# Side-chain swaps in a minibinder against a DNA methyltransferase

The target was a site-specific, adenine-specific DNA methyltransferase from Gammaproteobacteria.

Target sequence: MIDLHYTPSELAQTMIACVPENFVPQSIADFSAGEGSLLNEAEKYWPYASIYANDLSKKNARLIASLNKKWCVSCSDFLKLSSHRSTKFSQKKQSIDLVLLNPPFSERGRKGTIWPDLIGVKSGLALAFVYLSLKYLSKDGYLFAILPNGSLASERDEQGWNLINKNYNVEIVSGNCMRIFKSAVARTSIVKITYKQSRSPIIYNSEVKTETPKALIKRGQVQMHAIKACDNGLPLIHTTQLINGEIILNHPYEKVFSRVSIKGPALLFPRVGMITPGKICVLEKDEAVTLSDCVLAIETHDIHRSRSIRDYALKNWQQFHKLYDGTGAKYITLKKANAFFERAMNSIQ

Starting binder sequence: MMEDKDKYEYKRQVALVISYFLDFIDYGEEMLKLYTLDQLKSMLEGFQYIKKNDPEGHKVLKEKGASYLDLFEKALKKRIKELEAES

In silico complex, binder last:
Amino acid sequence: MIDLHYTPSELAQTMIACVPENFVPQSIADFSAGEGSLLNEAEKYWPYASIYANDLSKKNARLIASLNKKWCVSCSDFLKLSSHRSTKFSQKKQSIDLVLLNPPFSERGRKGTIWPDLIGVKSGLALAFVYLSLKYLSKDGYLFAILPNGSLASERDEQGWNLINKNYNVEIVSGNCMRIFKSAVARTSIVKITYKQSRSPIIYNSEVKTETPKALIKRGQVQMHAIKACDNGLPLIHTTQLINGEIILNHPYEKVFSRVSIKGPALLFPRVGMITPGKICVLEKDEAVTLSDCVLAIETHDIHRSRSIRDYALKNWQQFHKLYDGTGAKYITLKKANAFFERAMNSIQ
Amino acid sequence: MMEDKDKYEYKRQVALVISYFLDFIDYGEEMLKLYTLDQLKSMLEGFQYIKKNDPEGHKVLKEKGASYLDLFEKALKKRIKELEAES
Repeated sequence: MIDLHYTPSELAQTMIACVPENFVPQSIADFSAGEGSLLNEAEKYWPYASIYANDLSKKNARLIASLNKKWCVSCSDFLKLSSHRSTKFSQKKQSIDLVLLNPPFSERGRKGTIWPDLIGVKSGLALAFVYLSLKYLSKDGYLFAILPNGSLASERDEQGWNLINKNYNVEIVSGNCMRIFKSAVARTSIVKITYKQSRSPIIYNSEVKTETPKALIKRGQVQMHAIKACDNGLPLIHTTQLINGEIILNHPYEKVFSRVSIKGPALLFPRVGMITPGKICVLEKDEAVTLSDCVLAIETHDIHRSRSIRDYALKNWQQFHKLYDGTGAKYITLKKANAFFERAMNSIQ
Repeated sequence: MMEDKDKYEYKRQVALVISYFLDFIDYGEEMLKLYTLDQLKSMLEGFQYIKKNDPEGHKVLKEKGASYLDLFEKALKKRIKELEAES
């Protein structure tokens, strides 16, 4: 059984490792900074960024300010919008490039936290912090939050998540879990939130050759709760690496031992999870990777064919999305996936 | 006050088990040859747990294929035995 608990330092390092490697934030904020561990780790990577810290505790705020003279430190009740006017981040609406949160999980009122600017909306405390923090996120920015796993699927938070999903992409990028069915459940996950942005579909003018092969669905086999890094292994692709139509391999390289490989060019898409257009990605290189058990692949061995069937899925999104069943965590069967992509292959002849 | 469970990760694992069960219904016992021993053990454990302890998940399994419940469990146990004999 794998121990999934992190120390505060390990948690900060894990969260920072989820930030895209080529992303260089000019501003970083933590509106529930505590002792500042997330911001301390972030500063090692982006020492020139403007750093904004807030905490409810005067003791914590004074400590952070005394230790970090360059930081813009405020002491406010973040859940009260009126208190933001006197803070050092009051002018930073829609302008923070990287927001890092380990918000409090305990309920103040025991029954939920009211979203102060929306009538009739309340949630758990952690999600309320996320919602209010999103008001400061820049259009190209990233918010990462450590959330209790109960918040991700609770009835209490469902309304709040639905409201956030209207304008933001929400993705679970890390989870600490043991075997679930007869084991202790991981207590927290790291969630990435970004603005939904308008984008044009990728239109391929590829030439389709003669044969229409049947789609052969390959399945990932790596269980995320049991991965072990292996320098001589295969790069692992999990749903968290399927971002905005691209496959993003975080650094350091996460290579794992696996007996099963997938070679590009191939189409990759979720078997299980959150299903968005950005999760349908093409593995372009003729290199071997391995997949988690939450990812499916179609090894076309032809980059143009891979792009064409991706475009077909995006063009027919309503039909594709309806193949997934379930609530919260969606799933698809191999039969439904195969039938859809057989039609896609036939259509590009 | 709530159980100390990861409800989303739990739902994800239930979704995996249901997806595997449906693939078994669609393709039969041959689909199990596509899985590792660890996956099959996890699948069997999850399937048994849902039947015993998760009335909502059990309802979904019955709605999708009540007559396959015993067949799937037997096929999982058979395939696990085969792989253990090979190792």

All structures were computed, so every binding effect below is a prediction rather than a measurement.

## 1. p.Arg12Glu

With p.Arg12Glu engineered in, the binder was predicted to be a looser partner. In its first helix, Arg12 had hydrogen-bonded to target His238 and rested against Val272 and Cys294. Glutamate shortened the side chain and reversed its charge, but no reliable pose emerged to show the consequences. The starting design remained the baseline.

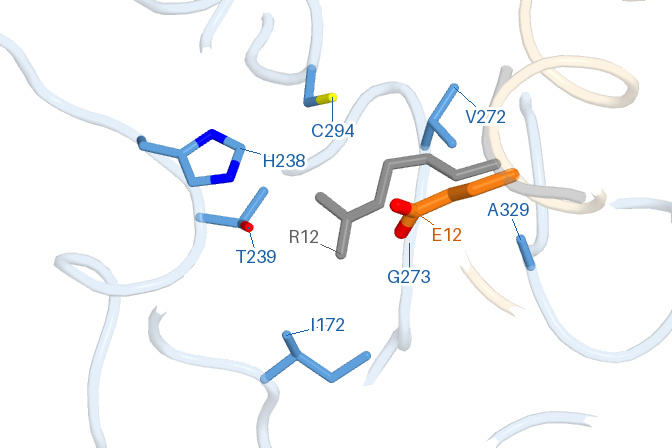
p.Arg12Glu on the earlier pose near target His238 and Val272, with the old side chain gray, the new one orange and target residues blue. Only one of the repeated predictions is pictured each time, with dashes for its possible hydrogen bonds; the text follows the consensus of the predictions, so the two can differ.

## 2. p.Gln39Thr

Between p.Gln39Thr and the baseline, the predicted advantage went to the baseline. Binder Gln39, in helix 3, had leaned on target Gln221. The shorter, branched threonine may have fitted poorly in this setting, though the variant could not be placed with confidence. It was set aside.

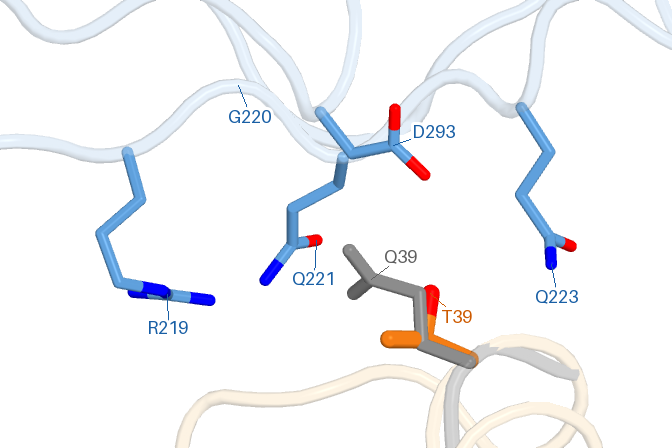
p.Gln39Thr on the earlier pose, beside target Gln221 and Gln223.

## 3. p.Tyr8Ile + p.Asp23Thr

The modeled grip of p.Tyr8Ile + p.Asp23Thr was looser than before. The binder's loop residue Tyr8 had touched target Ala329. Its helix 1 residue Asp23 had formed a salt bridge with target Arg271 and met Leu334 through packing and a hydrogen bond to the backbone. Removing that charge was a plausible cost, but the pose was uncertain and neither swap was isolated. Both were dropped.

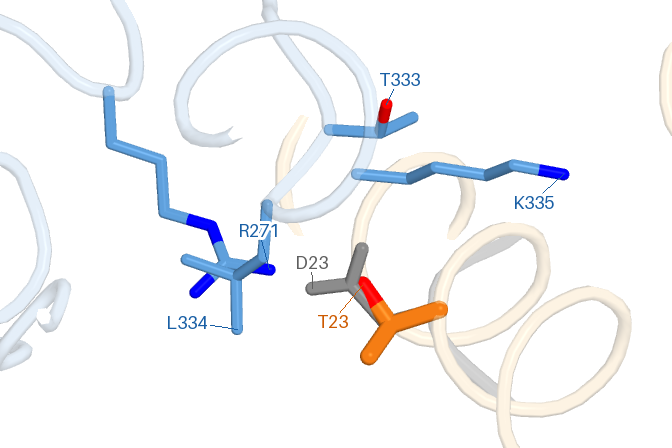
p.Asp23Thr on the earlier pose, near target Arg271 and Leu334.

## 4. p.Leu34His

The model indicated that p.Leu34His strengthened the interface. In binder helix 2, Leu34 had lain against target Arg219 and hydrogen-bonded to it through its own backbone. His34 kept the packing, while its backbone bonded to target Gln221 in a shifted pose. Binder Tyr35 gained a hydrogen bond to target Arg219, and binder Ser19 lost one to the backbone of target Ile332. The benefit may have come from this rearrangement, and the variant became the baseline.

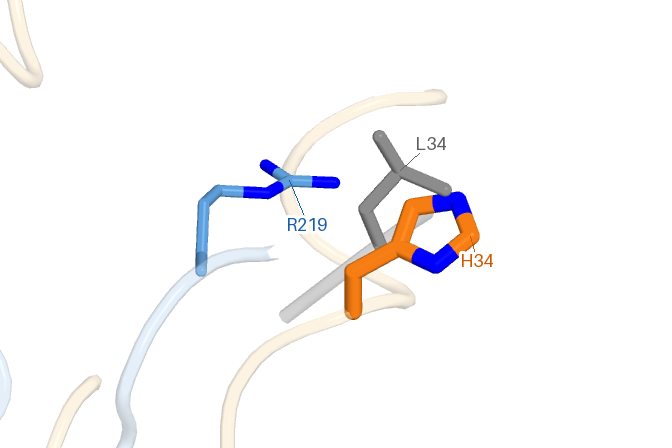
p.Leu34His beside target Arg219.

## 5. p.Met31Tyr

With p.Met31Tyr in place, the binder was expected to bind about the same. Met31, in helix 2, had only grazed target Arg219, whereas the larger ring settled against both Arg219 and Leu334. The pose moved, restoring the bond from binder Ser19 to target Ile332. The extra contact brought no evident benefit, so the baseline stood.

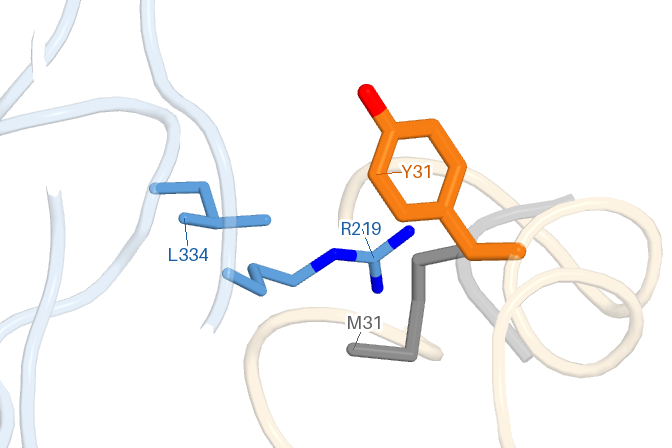
p.Met31Tyr with target Arg219 and Leu334.

## 6. p.Met31Glu

For p.Met31Glu, predicted affinity went sharply up. Glutamate turned the marginal contact with target Arg219 into a salt bridge. As the pose shifted, binder Tyr35 hydrogen-bonded to target Arg271, binder Asp23 reached target Thr333, and binder Ser19 traded packing against target Tyr331 for the bond to Ile332.

Tyrosine had restored that last bond too, without a gain, so charge pairing was the likelier explanation. Glu31 joined His34 in the baseline.

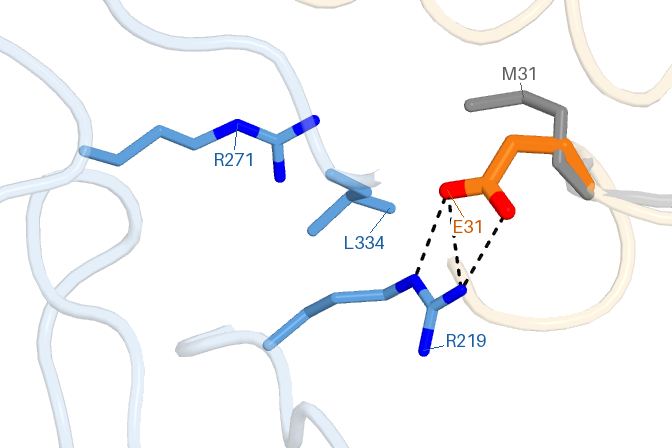
p.Met31Glu near target Arg219, Arg271 and Leu334, with the old binder laid onto the new pose.

## 7. p.Leu16Glu + p.Tyr20Trp

Introducing p.Leu16Glu + p.Tyr20Trp made the binder a far looser partner in the prediction. Along helix 1, Leu16 had nestled against target Val272 and Asp293, and binder Tyr20 against target Arg271. No dependable pose was found. A carboxylate may have been unwelcome beside a hydrophobic residue and another acid, or tryptophan may have been too bulky. Neither was kept.

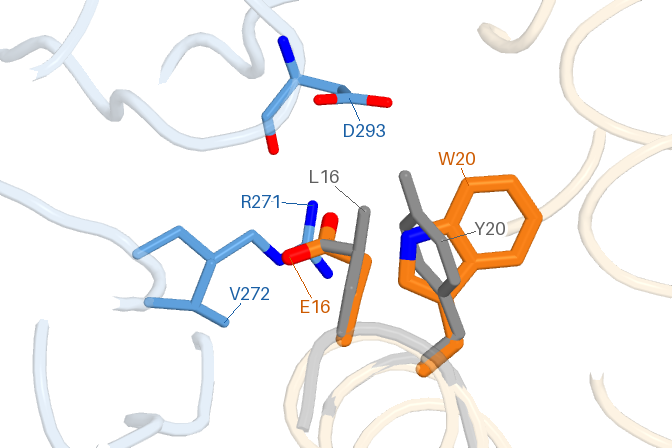
p.Leu16Glu + p.Tyr20Trp on the earlier pose, facing target Arg271, Val272 and Asp293.

## 8. p.Arg12Glu + p.Gln39Thr

Against the baseline, p.Arg12Glu + p.Gln39Thr held the computed advantage. Binder Glu12 gave up arginine's contacts with target His238 and Cys294, kept Ala329 and added Val272. Binder Gln39 had bonded to the backbone of target Gly220 and touched Gln221 and Gln223; threonine hydrogen-bonded to both glutamines, including the Gln221 backbone. In the shifted pose, binder Tyr8 left target Ala329 for Gln223 and Met224, while binder Ser42 lost a hydrogen bond to target Gln223.

Each swap alone had fared worse in the starting design, so their value apparently depended on each other, on His34 and Glu31, or on both. The pair entered the baseline.

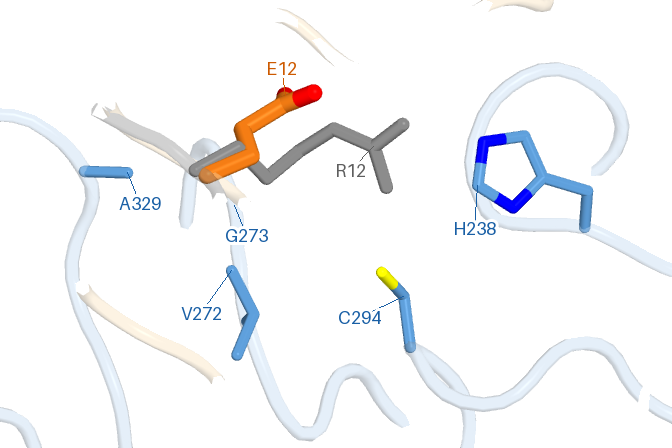
p.Arg12Glu among target His238, Val272, Cys294 and Ala329.

## 9. p.Glu86Lys

The predicted grip of p.Glu86Lys was neither tighter nor looser. Position 86, in binder helix 5, made no lasting target contact with either charge, which probably explained the tie. Elsewhere, binder Leu16 exchanged contact with target Arg271 for Cys294. The baseline was unchanged.

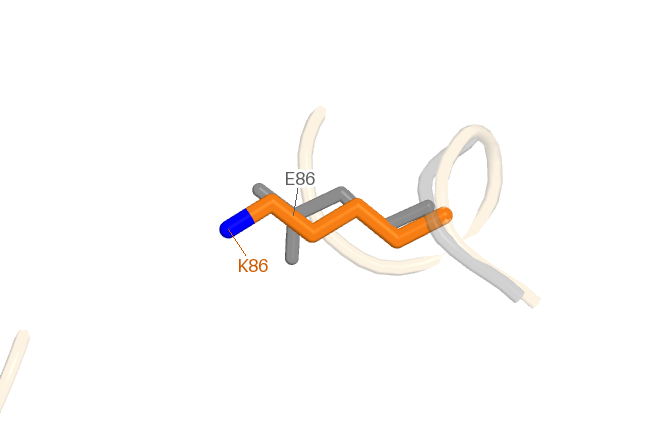
p.Glu86Lys, with the old binder laid onto the new pose and no target residue close enough to draw.

## 10. p.Lys11Asn + p.Ser42Asn

According to the model, p.Lys11Asn + p.Ser42Asn left the interface about as strong. In helix 1, Asn11 only brushed target Ala329, where lysine had packed. In helix 3, Asn42 touched target Gln223 as serine had. The pose shifted and binder Tyr8 lost its contacts with target Gln223 and Met224, at no apparent net cost. Neither swap was retained.

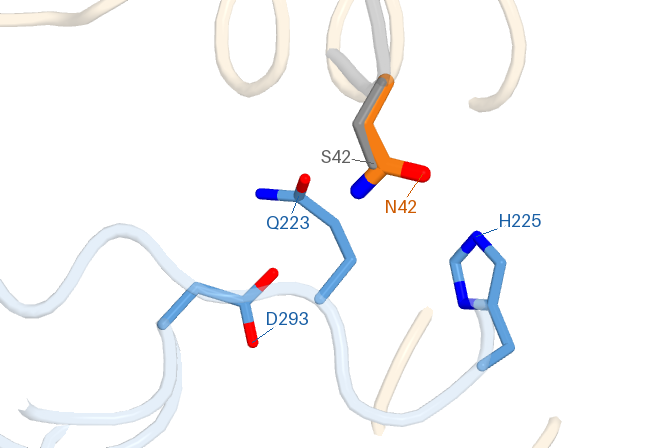
p.Ser42Asn near target Gln223, His225 and Asp293, with the old binder on the new pose.

## 11. p.Asp26Lys + p.Tyr35Arg

Carrying p.Asp26Lys + p.Tyr35Arg, the binder was expected to bind far worse. Asp26, in helix 1, had rested against target Lys335. The binder's loop residue Tyr35 had contacted target Arg219 and Gln221 and hydrogen-bonded to Arg271. Both swaps put positive charge at positions facing basic residues, suggesting repulsion, although no trustworthy pose supported this and the blame could not be divided. The baseline stayed.

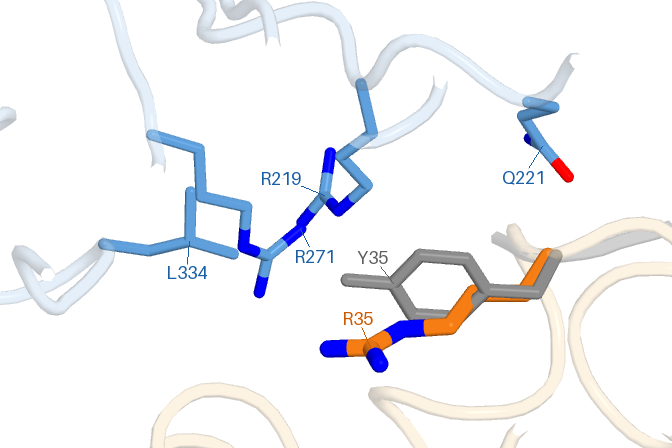
p.Tyr35Arg on the earlier pose, near target Arg219, Gln221 and Arg271.

## 12. p.Asp26Tyr + p.His34Gln

For p.Asp26Tyr + p.His34Gln, computed affinity went steeply down. Yet binder Tyr26 still touched target Lys335, and binder Gln34 kept histidine's contacts with target Arg219 and Gln221. The pose shifted, separating binder Tyr8 from target Gln223 and Met224, while binder Tyr27 reached target Leu334 and binder Asp38 formed a salt bridge with target Lys228. Variant 10 had tolerated the same Tyr8 losses, so the contacts did not explain the drop. Both swaps were discarded.

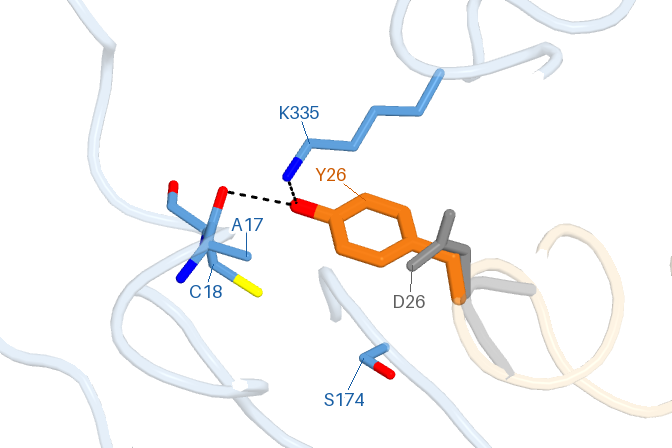
p.Asp26Tyr near target Lys335 and Ser174, with the old binder on the new pose.

## 13. p.Met1Ala

With p.Met1Ala built in, the binder was predicted to be an essentially unchanged partner. At the tip of its opening loop, methionine and alanine alike scarcely reached target Pro252, so trimming the side chain probably removed little of use. The baseline kept Met1.

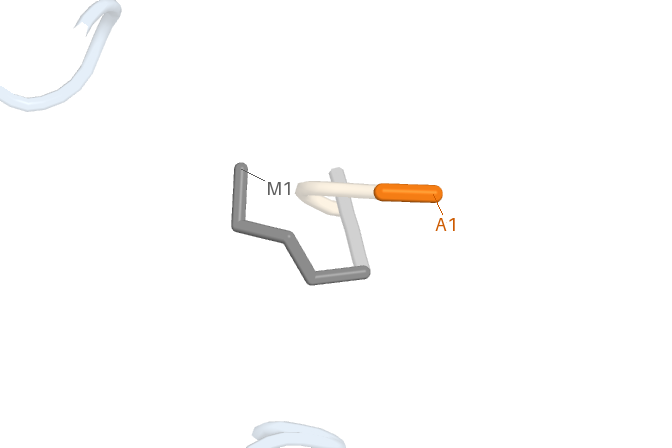
p.Met1Ala, with the old binder on the new pose and no target residue near enough to draw.

## 14. p.Asp6Ser + p.Asp23Phe

Compared with p.Asp6Ser + p.Asp23Phe, the baseline had a large predicted advantage and was retained. The binder's loop residue Asp6 had hydrogen-bonded to target Thr240, and binder Asp23 had engaged target Arg271, Thr333 and Leu334. A phenyl ring could supply neither aspartate's salt bridge nor its hydrogen bond. The variant had no convincing pose, however, and the serine may also have contributed.

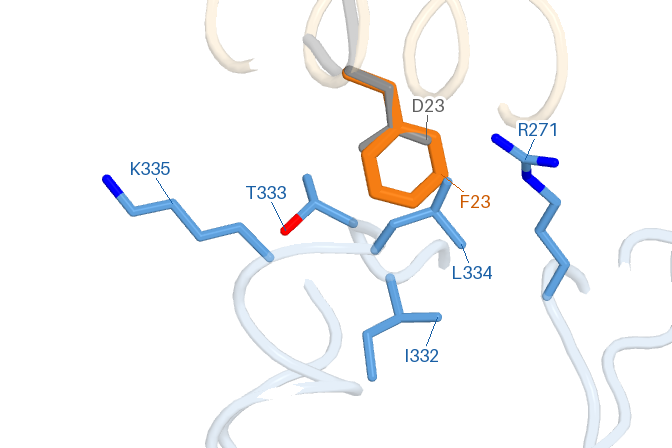
p.Asp23Phe on the earlier pose, beside target Arg271, Thr333 and Leu334.

## 15. p.His34Asn

The modeled grip of p.His34Asn was about as tight as before. Asparagine preserved the packing against target Arg219 and the bond from the binder backbone to target Gln221, while a pose shift brought binder Tyr27 against target Lys214. Histidine's ring therefore seemed dispensable, though the baseline kept it.

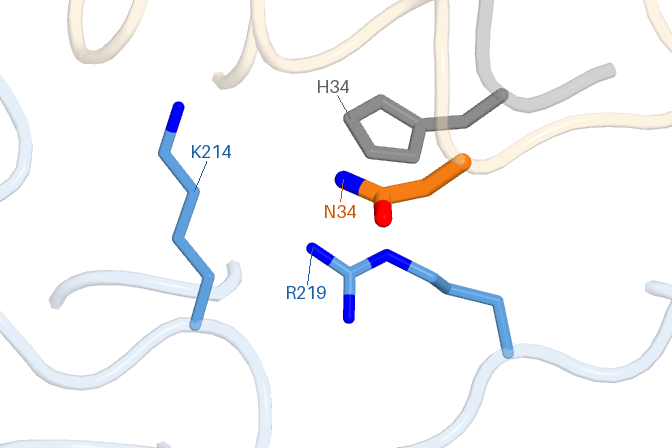
p.His34Asn with target Lys214 and Arg219.

## 16. p.Asp23Leu

The model indicated that p.Asp23Leu greatly weakened the interface, and it yielded no reliable pose. Leucine was branched like aspartate but lacked the carboxylate to pair with target Arg271 or accept a hydrogen bond from the Leu334 backbone. This lone swap suggested that hydrophobic packing could not replace those polar contacts, consistent with variants 3 and 14. Asp23 stayed.

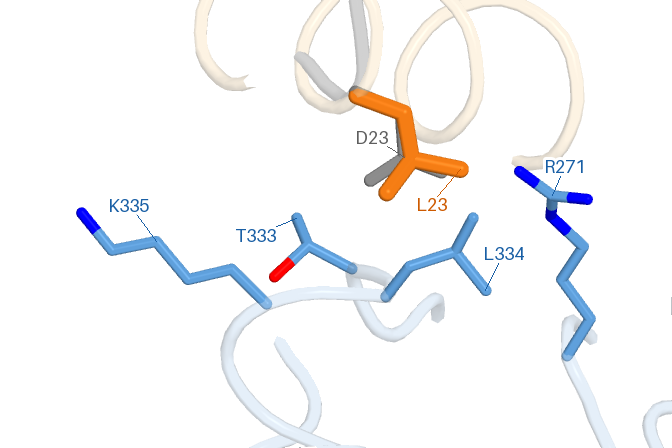
p.Asp23Leu on the earlier pose, near target Arg271, Thr333 and Leu334.

## What the target wants from a binder

The best design was variant 8, carrying p.Arg12Glu + p.Met31Glu + p.Leu34His + p.Gln39Thr, and it was predicted to bind far better than the start.

Final binder sequence: MMEDKDKYEYKEQVALVISYFLDFIDYGEEELKHYTLDTLKSMLEGFQYIKKNDPEGHKVLKEKGASYLDLFEKALKKRIKELEAES

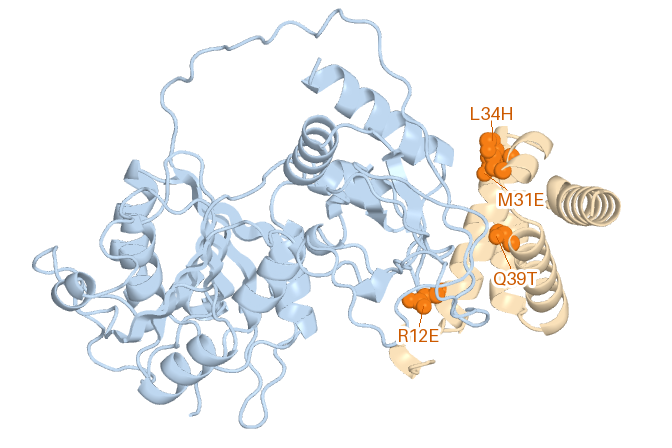
The final complex, with the target pale blue, the binder pale orange and side chains that differ from the start as orange spheres.

The predictions most clearly favored acids facing the target's arginines: binder Asp23 at Arg271 and binder Glu31 at Arg219. They also favored histidine or asparagine at binder position 34 and, with Glu31 and His34 present, Glu12 together with Thr39, a small hydrogen-bonding partner for target Gln221 and Gln223.

The binder's Ala15, Leu16, Ile18 and Leu22 supplied a nonpolar face around target Val272 and Tyr331. Its Ser19 and Tyr35 hydrogen-bonded to target Arg271, and its Lys64 paired with target Asp325, although none of these positions was tested alone.

The predictions argued against a hydrophobic residue at binder position 23 and against the pairs Glu16 with Trp20, Lys26 with Arg35, and Tyr26 with Gln34. The swaps at peripheral positions 1 and 86 made little difference. Near the target's arginines, the models favored complementary charge over added bulk.